The target is a YgiT-type zinc finger domain protein from Paenibacillus.

Target sequence: MSSQCDRCKKEIIHMTTTSERPFNGGTLIVTDVPVTKCDCEEDVPLADSALMAGYARMLTTHNIVGNVTVSLKDIAKNFSLQDFLPRNAAL

Starting minibinder: NEEVIDNIEFYLEMIRELTQSIYRIYRRGGSSREARREIREKLRMLIIVIIMLIAYLIQVIRRLQ

The predicted pose of the binder on its target:
Amino acid sequence: MSSQCDRCKKEIIHMTTTSERPFNGGTLIVTDVPVTKCDCEEDVPLADSALMAGYARMLTTHNIVGNVTVSLKDIAKNFSLQDFLPRNAAL
Amino acid sequence: NEEVIDNIEFYLEMIRELTQSIYRIYRRGGSSREARREIREKLRMLIIVIIMLIAYLIQVIRRLQ
């Protein structure tokens, strides 16, 4: 059952969108991104924007070139956010 | 070192994104069972990111010595 927004008491709408973001070698196109929307907010929050940003950084780090299309589900299936975080400080 | 600064900025970006996500879920309906579960999951990830940032900063300090 869909939840209601505590602020405006209207039904929260659940839908999907395609997110595009640049990385150093090209454009990352992430499909089937779930978003929630409510009349009282102008912003459409992107549920896993952190994960998508991490994936784009990984593409840059691996010198990938070109447009990359992947579903959000596939990213989440293979990676968690901590997999994208740098661990070694090379000075 | 520009790479170290870029890495710290990326950690901070992840913290900001997780915090904003938690706030938005809470504001919209933080009392529902599904919202509480989602908030707990994002809080767990936020704690992991903060711990990893601290570990990263300790490495930076050691290598400057």

All structures and binding outcomes here are predicted by computer, and none has been measured.

## Mutant 1: R28Y and Y56Q

Making the replacements R28Y and Y56Q in the binder is expected to reduce affinity sharply, so the starting design remains the parent sequence, the one each mutant is built on and compared with.

Binder R28, at the end of helix 1, forms a salt bridge with target E41 and hydrogen bonds with target T36 and D6. Binder Y56, in helix 2, lies along the target's tail from P86 to A89. The mutant cannot be placed reliably on the target, and either replacement could be responsible.

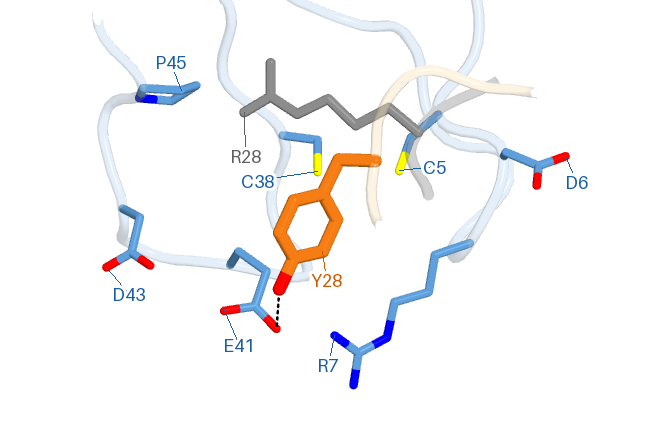
R28Y is shown with the old side chain in gray, the new one in orange and target residues, including D6, E41 and P45, in blue. Here and below, any dashes link polar atoms that lie close in one sampled model; a bond that most other predictions lack is treated as absent in the text.

## Mutant 2: R27K and Y56M

R27K with Y56M is also expected to reduce affinity greatly. Binder R27 sits near the like charge of target R7, and lysine keeps that charge. Methionine at binder position 56 is hydrophobic but lacks the flat ring that rests against the target's tail. That seems the likelier cause, though there is no dependable bound structure to check.

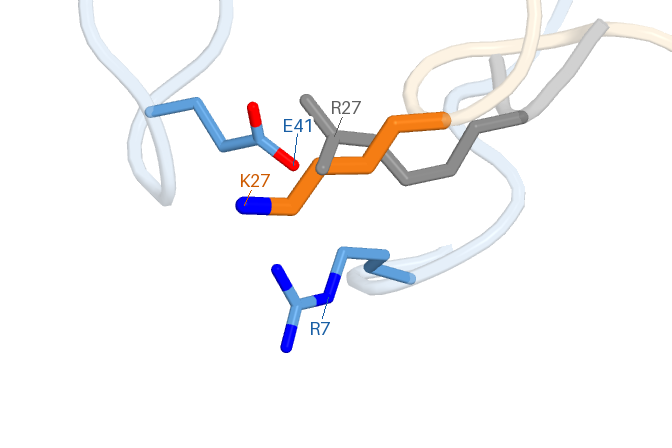
R27K is shown beside target R7 and E41.

## Mutant 3: E17H and S31N

E17H and S31N are expected to leave affinity about the same, and neither is kept. In helix 1, histidine loses the hydrogen bond from binder E17 to target S49 but still lies against target S49 and A50. In the binder's loop, S31N gives up only a glancing contact with target D6. The hydrogen bond appears dispensable while the packing remains.

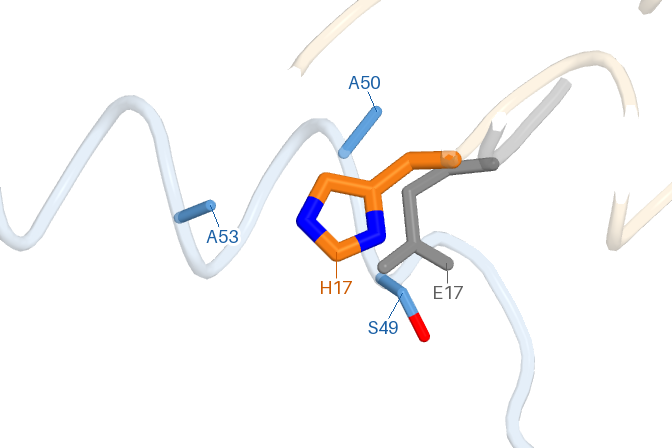
E17H is shown with target S49, A50 and A53.

## Mutant 4: I48L and Y56L

Together, I48L and Y56L are expected to reduce affinity steeply. Both are in helix 2, where I48 meets target Q82 and Y56 covers the target's tail. No reliable binding arrangement emerges. Aromatic rings often stack well against proline, so leucine may be a poor substitute beside target P86.

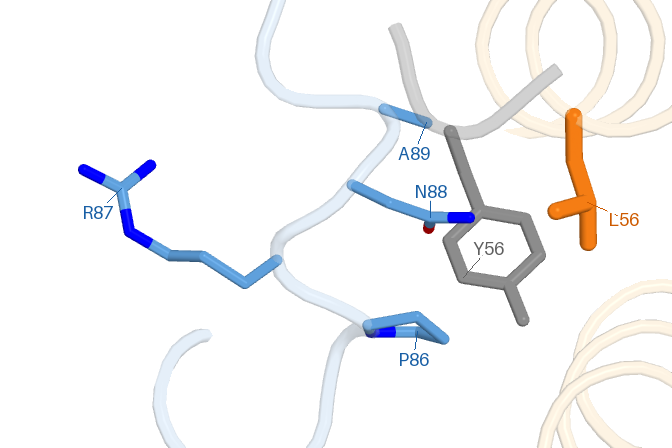
Y56L is shown with target P86, R87, N88 and A89.

## Mutant 5: Y56L and R63D

Pairing Y56L with R63D is likewise expected to reduce affinity by a wide margin. Binder R63, near the end of helix 2, donates a hydrogen bond to the backbone of target A89 and touches target L91. Aspartate has neither the reach nor the side-chain donor for that. The mutant's placement is uncertain, but it plausibly gives up two holds on the same tail.

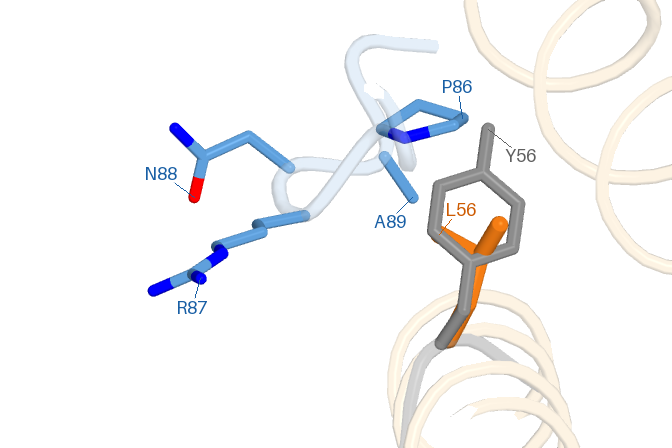
Y56L is shown near target P86 to A89, with the mutant laid onto the parent's pose.

## Mutant 6: R24L and Q59R

Little change in affinity is expected from R24L and Q59R, so the parent sequence stays. Leucine in helix 1 rests against target P45, as arginine did. In helix 2, Q59 hydrogen-bonds to the backbone of target R87 and A89, whereas R59 only grazes them. Binder R28 and R63 also lose bonds to the target backbone. The contacts do not explain why these losses cost so little.

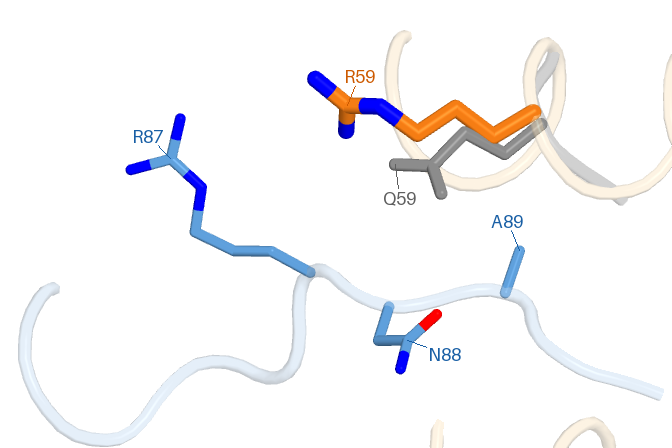
Q59R is shown with target R87, N88 and A89.

## Mutant 7: R27L and K42H

With R27L and K42H, affinity is expected to hold steady, and the pair is not carried forward. R27L removes a positive charge near target R7. K42H, in helix 2, trades a salt bridge with target D48 for a hydrogen bond to the backbone of target A47, while binder G30 gains a bond to target D6. The gains and losses may cancel, or each may be small.

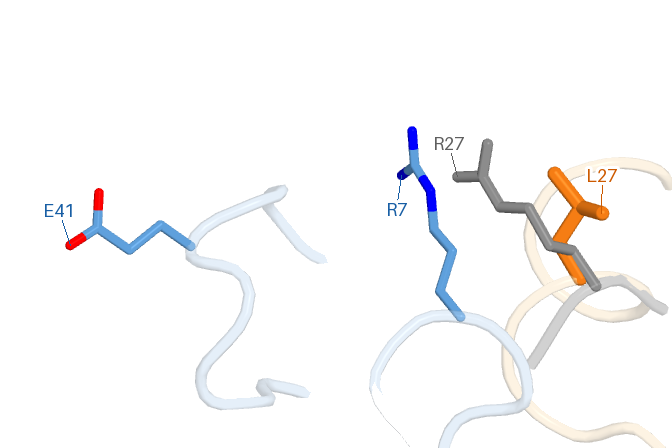
R27L is shown next to target R7 and E41.

## Mutant 8: N7D and G29N

N7D and G29N are expected to enhance affinity, and both enter the parent sequence.

In helix 1, N7D turns a hydrogen bond with target R57 into a salt bridge and keeps the contact with target P86. Aspartate is nearly the same shape as asparagine, so it adds a complementary charge without needing more room. In the binder's loop, G29 only brushes target D6, but N29 hydrogen-bonds to target S3 and lies against target I12. The backbone of binder G30 also bonds to target D6. Either replacement, or both, could account for the gain.

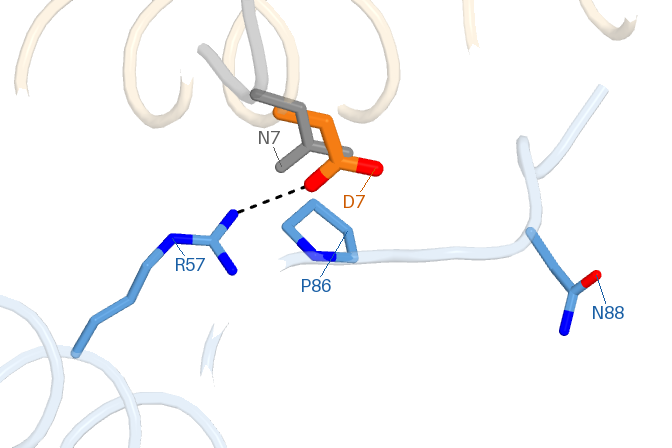
N7D is shown with target R57, P86 and N88.

## Mutant 9: E17A and Y56K

Relative to the new parent sequence, E17A and Y56K are expected to reduce affinity severely. Alanine cannot make the hydrogen bond from binder E17 to target S49, though mutant 3 tolerates losing that bond. Lysine swaps the ring at binder position 56 for a flexible, positive chain where the target presents R87. Without a trustworthy complex the cause is uncertain, but the loss of Y56 again stands out.

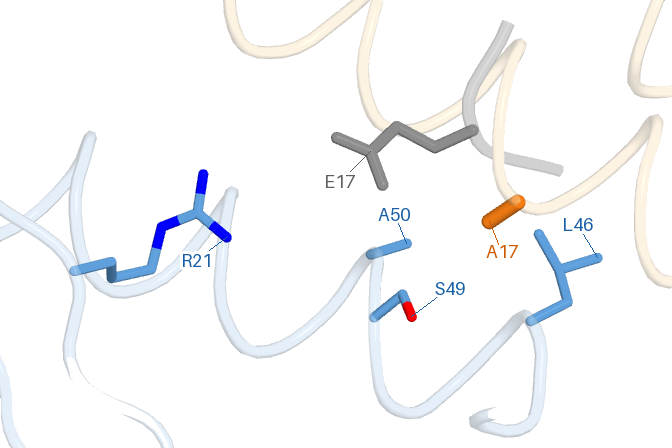
E17A is shown with target R21, L46, S49 and A50.

## Mutant 10: F10N and V60S

A large reduction in affinity is expected from F10N and V60S. Binder F10, in helix 1, fits against target G54, R57, F84 and L85. Asparagine hydrogen-bonds to target R57 and the backbone of F84 but no longer covers G54 or L85, and the salt bridge from binder D7 disappears. V60S, in helix 2, removes only faint contacts with target A89 and L91. The likelier explanation is that new polar bonds cannot make up for the ring's packing.

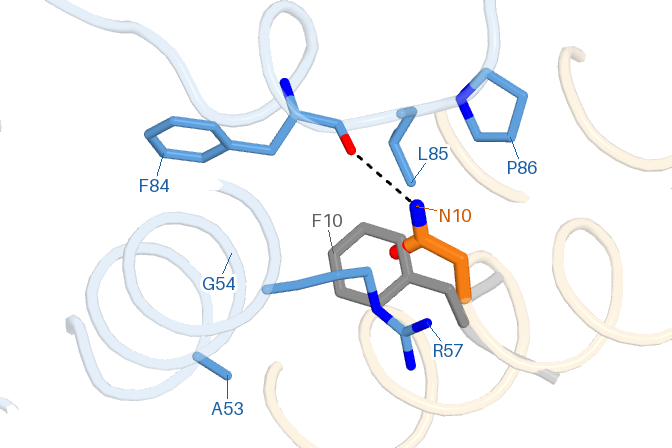
F10N is shown among target residues including G54, R57, F84 and L85.

## Mutant 11: R28Y and V49L

Combining R28Y with V49L is expected to reduce affinity drastically. In the parent, binder R28 lies among target C5, I12 and P45 and bonds to target T36, while V49 in helix 2 touches target L85. The mutant has no clear bound position. A rigid tyrosine may not fit where arginine can bend, which would agree with mutant 1, but the larger leucine could also crowd its site.

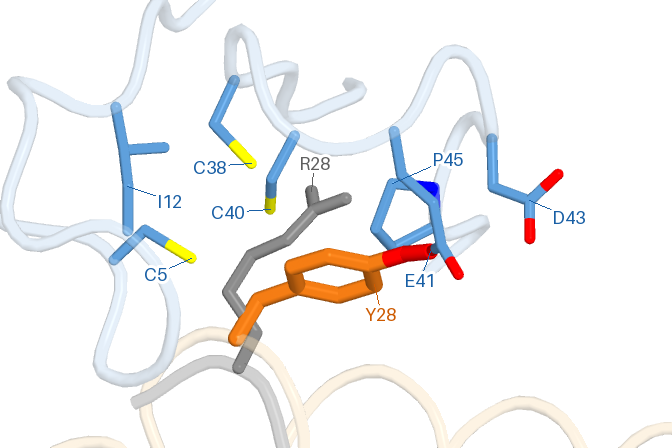
R28Y is shown with target residues including C5, I12, E41 and P45.

## Mutant 12: M14I and R28M

The replacements M14I and R28M are expected to enhance affinity, so this mutant becomes the parent sequence.

Binder I14, in helix 1, keeps methionine's contacts with target A50 and L81. Binder M28 loses arginine's hydrogen bonds to target T36, retains the backbone bond to target D6, and nestles among target I12, T36, K37, E41 and P45. This suggests that the site suits a long, flexible chain and does not need a charge. Elsewhere, binder R24 gains a salt bridge with target D43, and binder F10 and L18 reach target P86 and A50, respectively. The two replacements' contributions cannot be separated.

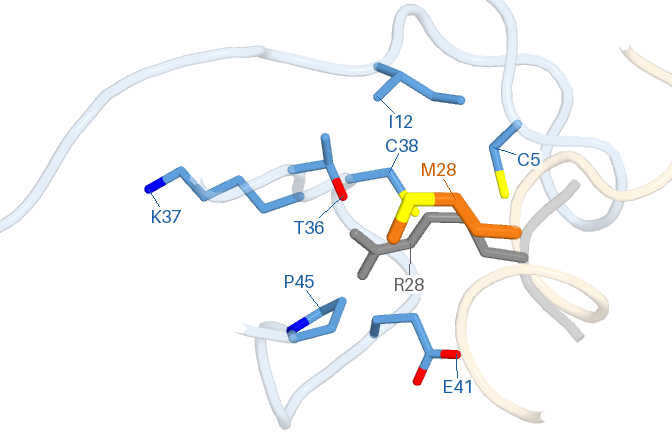
R28M is shown among target residues including I12, T36, K37, E41 and P45.

## Mutant 13: E9R and Q59K

E9R and Q59K are expected to have little effect on affinity and are not kept. Position 9 in helix 1 makes no lasting target contact with either charge. Binder K59 loses glutamine's hydrogen bonds to the backbone of target R87 and A89 and only skims the tail. As in mutant 6, those bonds seem optional.

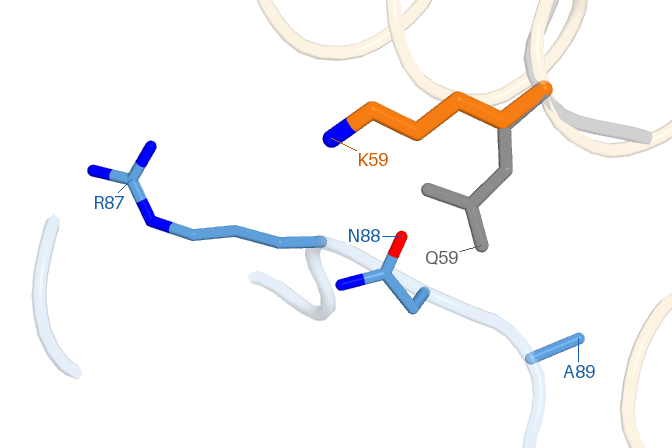
Q59K is shown beside target R87, N88 and A89.

## Mutant 14: R24L and I48M

Expected affinity is essentially unchanged by R24L and I48M, leaving the parent sequence as it is. Binder L24 touches target V44 instead of P45 and cannot form the salt bridge with target D43. Binder M48 still meets target Q82. A new salt bridge between binder E17 and target R21 may offset the lost one, along with some packing lost elsewhere.

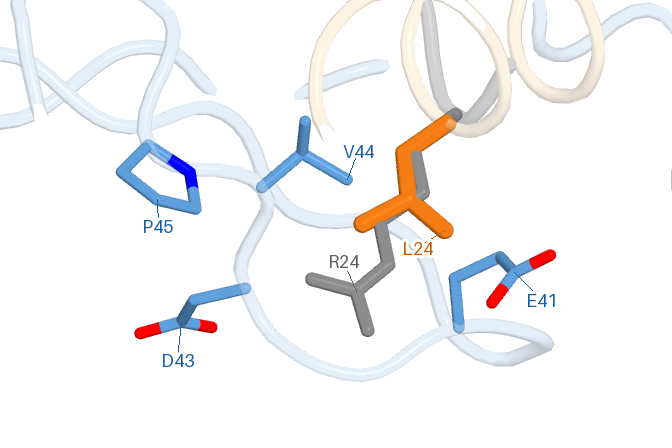
R24L is shown with target E41, D43, V44 and P45.

## Mutant 15: S21A and S31R

S21A plus S31R is expected to reduce affinity substantially. In this parent, binder S31 hydrogen-bonds to target D6 through both backbone and side chain, and a bulky arginine could upset that close fit despite its complementary charge. Binder S21, in helix 1, has no persistent target contact but could matter indirectly. The modelled complex is too uncertain to decide between them.

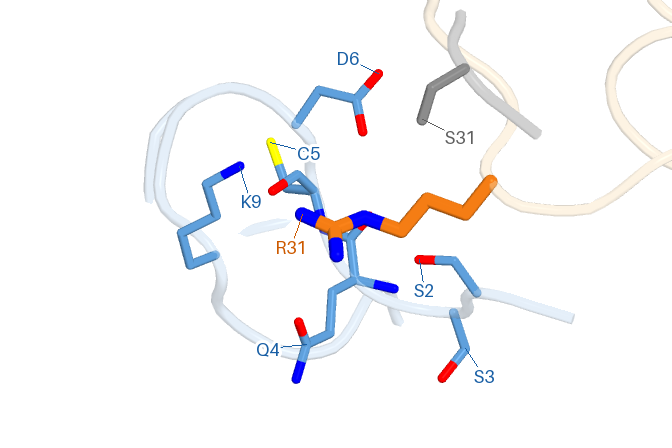
S31R is shown near target S2 to D6 and K9, with the mutant laid onto the parent's pose.

## Mutant 16: D6S and S21A

D6S with S21A is again expected to reduce affinity sharply. The binder's own D6, in helix 1, makes only marginal contact with target R57, and the mutant cannot be positioned with confidence. The contacts do not explain this result. S21A is shared with mutant 15, which makes it a suspect without isolating it.

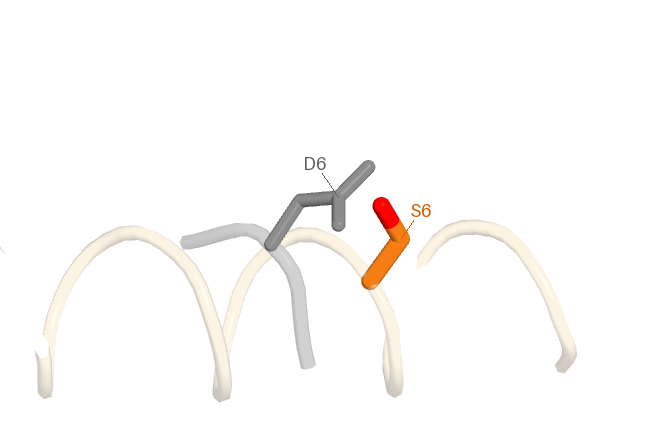
Binder D6S is shown with the mutant laid onto the parent's pose and no target residue close enough to draw.

## Mutant 17: D6S and M52R

No appreciable shift in affinity is expected for D6S and M52R, and neither is adopted. Binder S6 stays at the fringe of target R57. In helix 2, R52 keeps methionine's contacts with target L85 and R87, loses target Q82, and bonds to the backbone of L85, perhaps balancing repulsion from R87. Since D6S is tolerated here, S21A becomes the likelier cause in mutant 16.

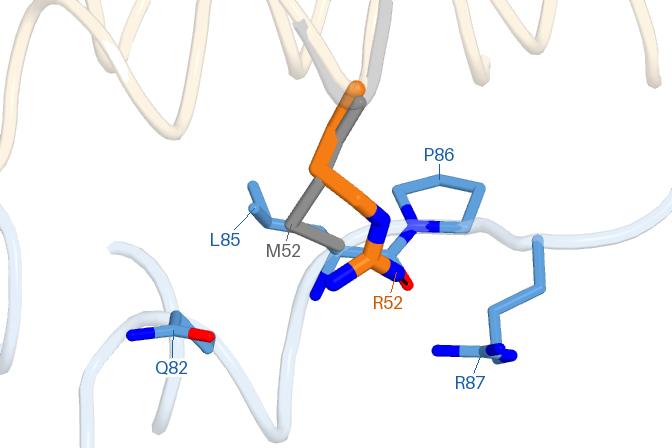
M52R is shown with target Q82, L85, P86 and R87.

## Mutant 18: F10Q and Q59Y

F10Q and Q59Y are expected to reduce affinity greatly. Binder Q10 bonds to the backbone of target F84 but loses the ring's contacts with target A53, G54 and L85. Binder Y59 gives up glutamine's hydrogen bonds and just reaches target L91. Other replacements at position 59 are tolerated, and mutant 10 fares similarly, so losing F10 is the more probable cause.

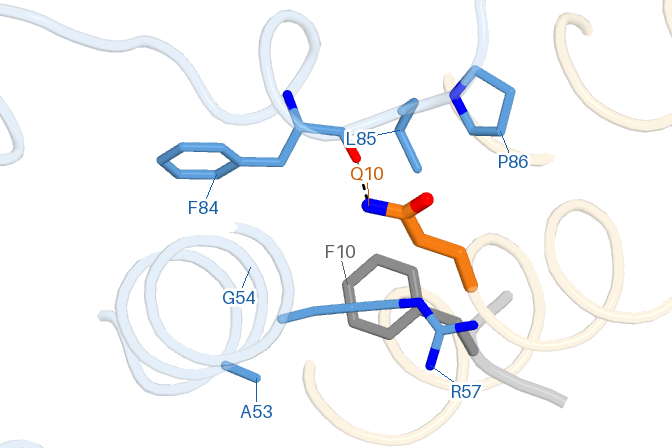
F10Q is shown with target A53, G54, R57 and F84 to P86.

## Mutant 19: N29D and L64Y

N29D together with L64Y is expected to reduce affinity, so the parent sequence stands. Binder D29 still touches target I12 but brings a negative charge close to target D6, a plausible source of repulsion. L64Y, at the end of helix 2, loses a light contact with target L91. The salt bridge between binder R24 and target D43 also disappears.

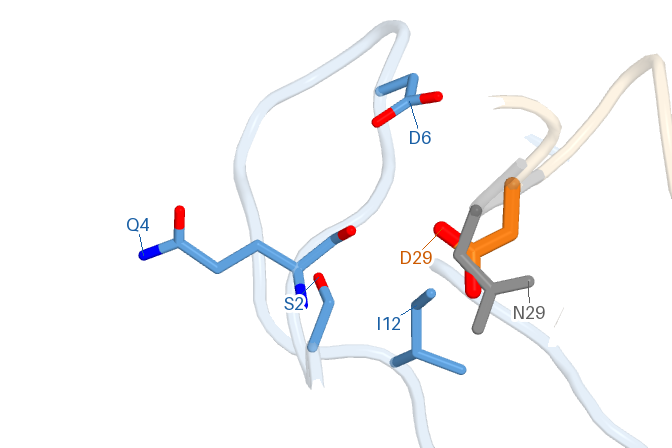
N29D is shown with target S2, Q4, D6 and I12.

## What the predictions favor

The best design is mutant 12, which carries N7D, M14I, R28M and G29N. Together these are expected to enhance affinity greatly over the starting design, and the interface is predicted with confidence.

Final sequence: NEEVIDDIEFYLEIIRELTQSIYRIYRMNGSSREARREIREKLRMLIIVIIMLIAYLIQVIRRLQ

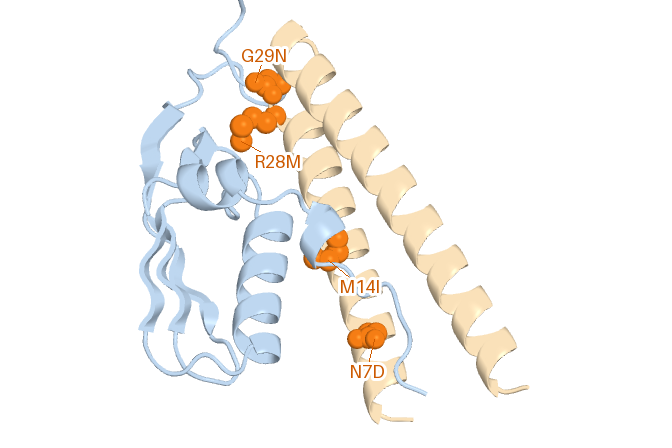
The final complex is shown with the target in pale blue, the binder in pale orange and the side chains that differ from the start as orange spheres.

The predictions favor a hydrophobic binder face with aromatic rings at positions 10 and 56. F10 covers the target surface around G54 and L85, and Y56 follows the target's tail from P86 to A89. Binder Y11, I14, L18, M45, V49 and M52 fill in around target A50, L81 and L85. Beside this face, an acidic residue at binder position 7 complements target R57. At the end of helix 1, the favored arrangement is a flexible methionine at position 28, followed by a neutral N29, G30, S31 loop that touches target I12 and hydrogen-bonds to target D6.

Binder positions 24, 27, 42 and 59 appear more forgiving, as each tolerates at least one replacement. The changes to avoid are polar amides at binder position 10, nonaromatic residues at 56, tyrosine at 28, a negative charge at 29 and, for reasons the contacts leave unexplained, probably alanine at 21. Every mutant carries two replacements, so these preferences remain inferences, best supported at positions 10 and 56.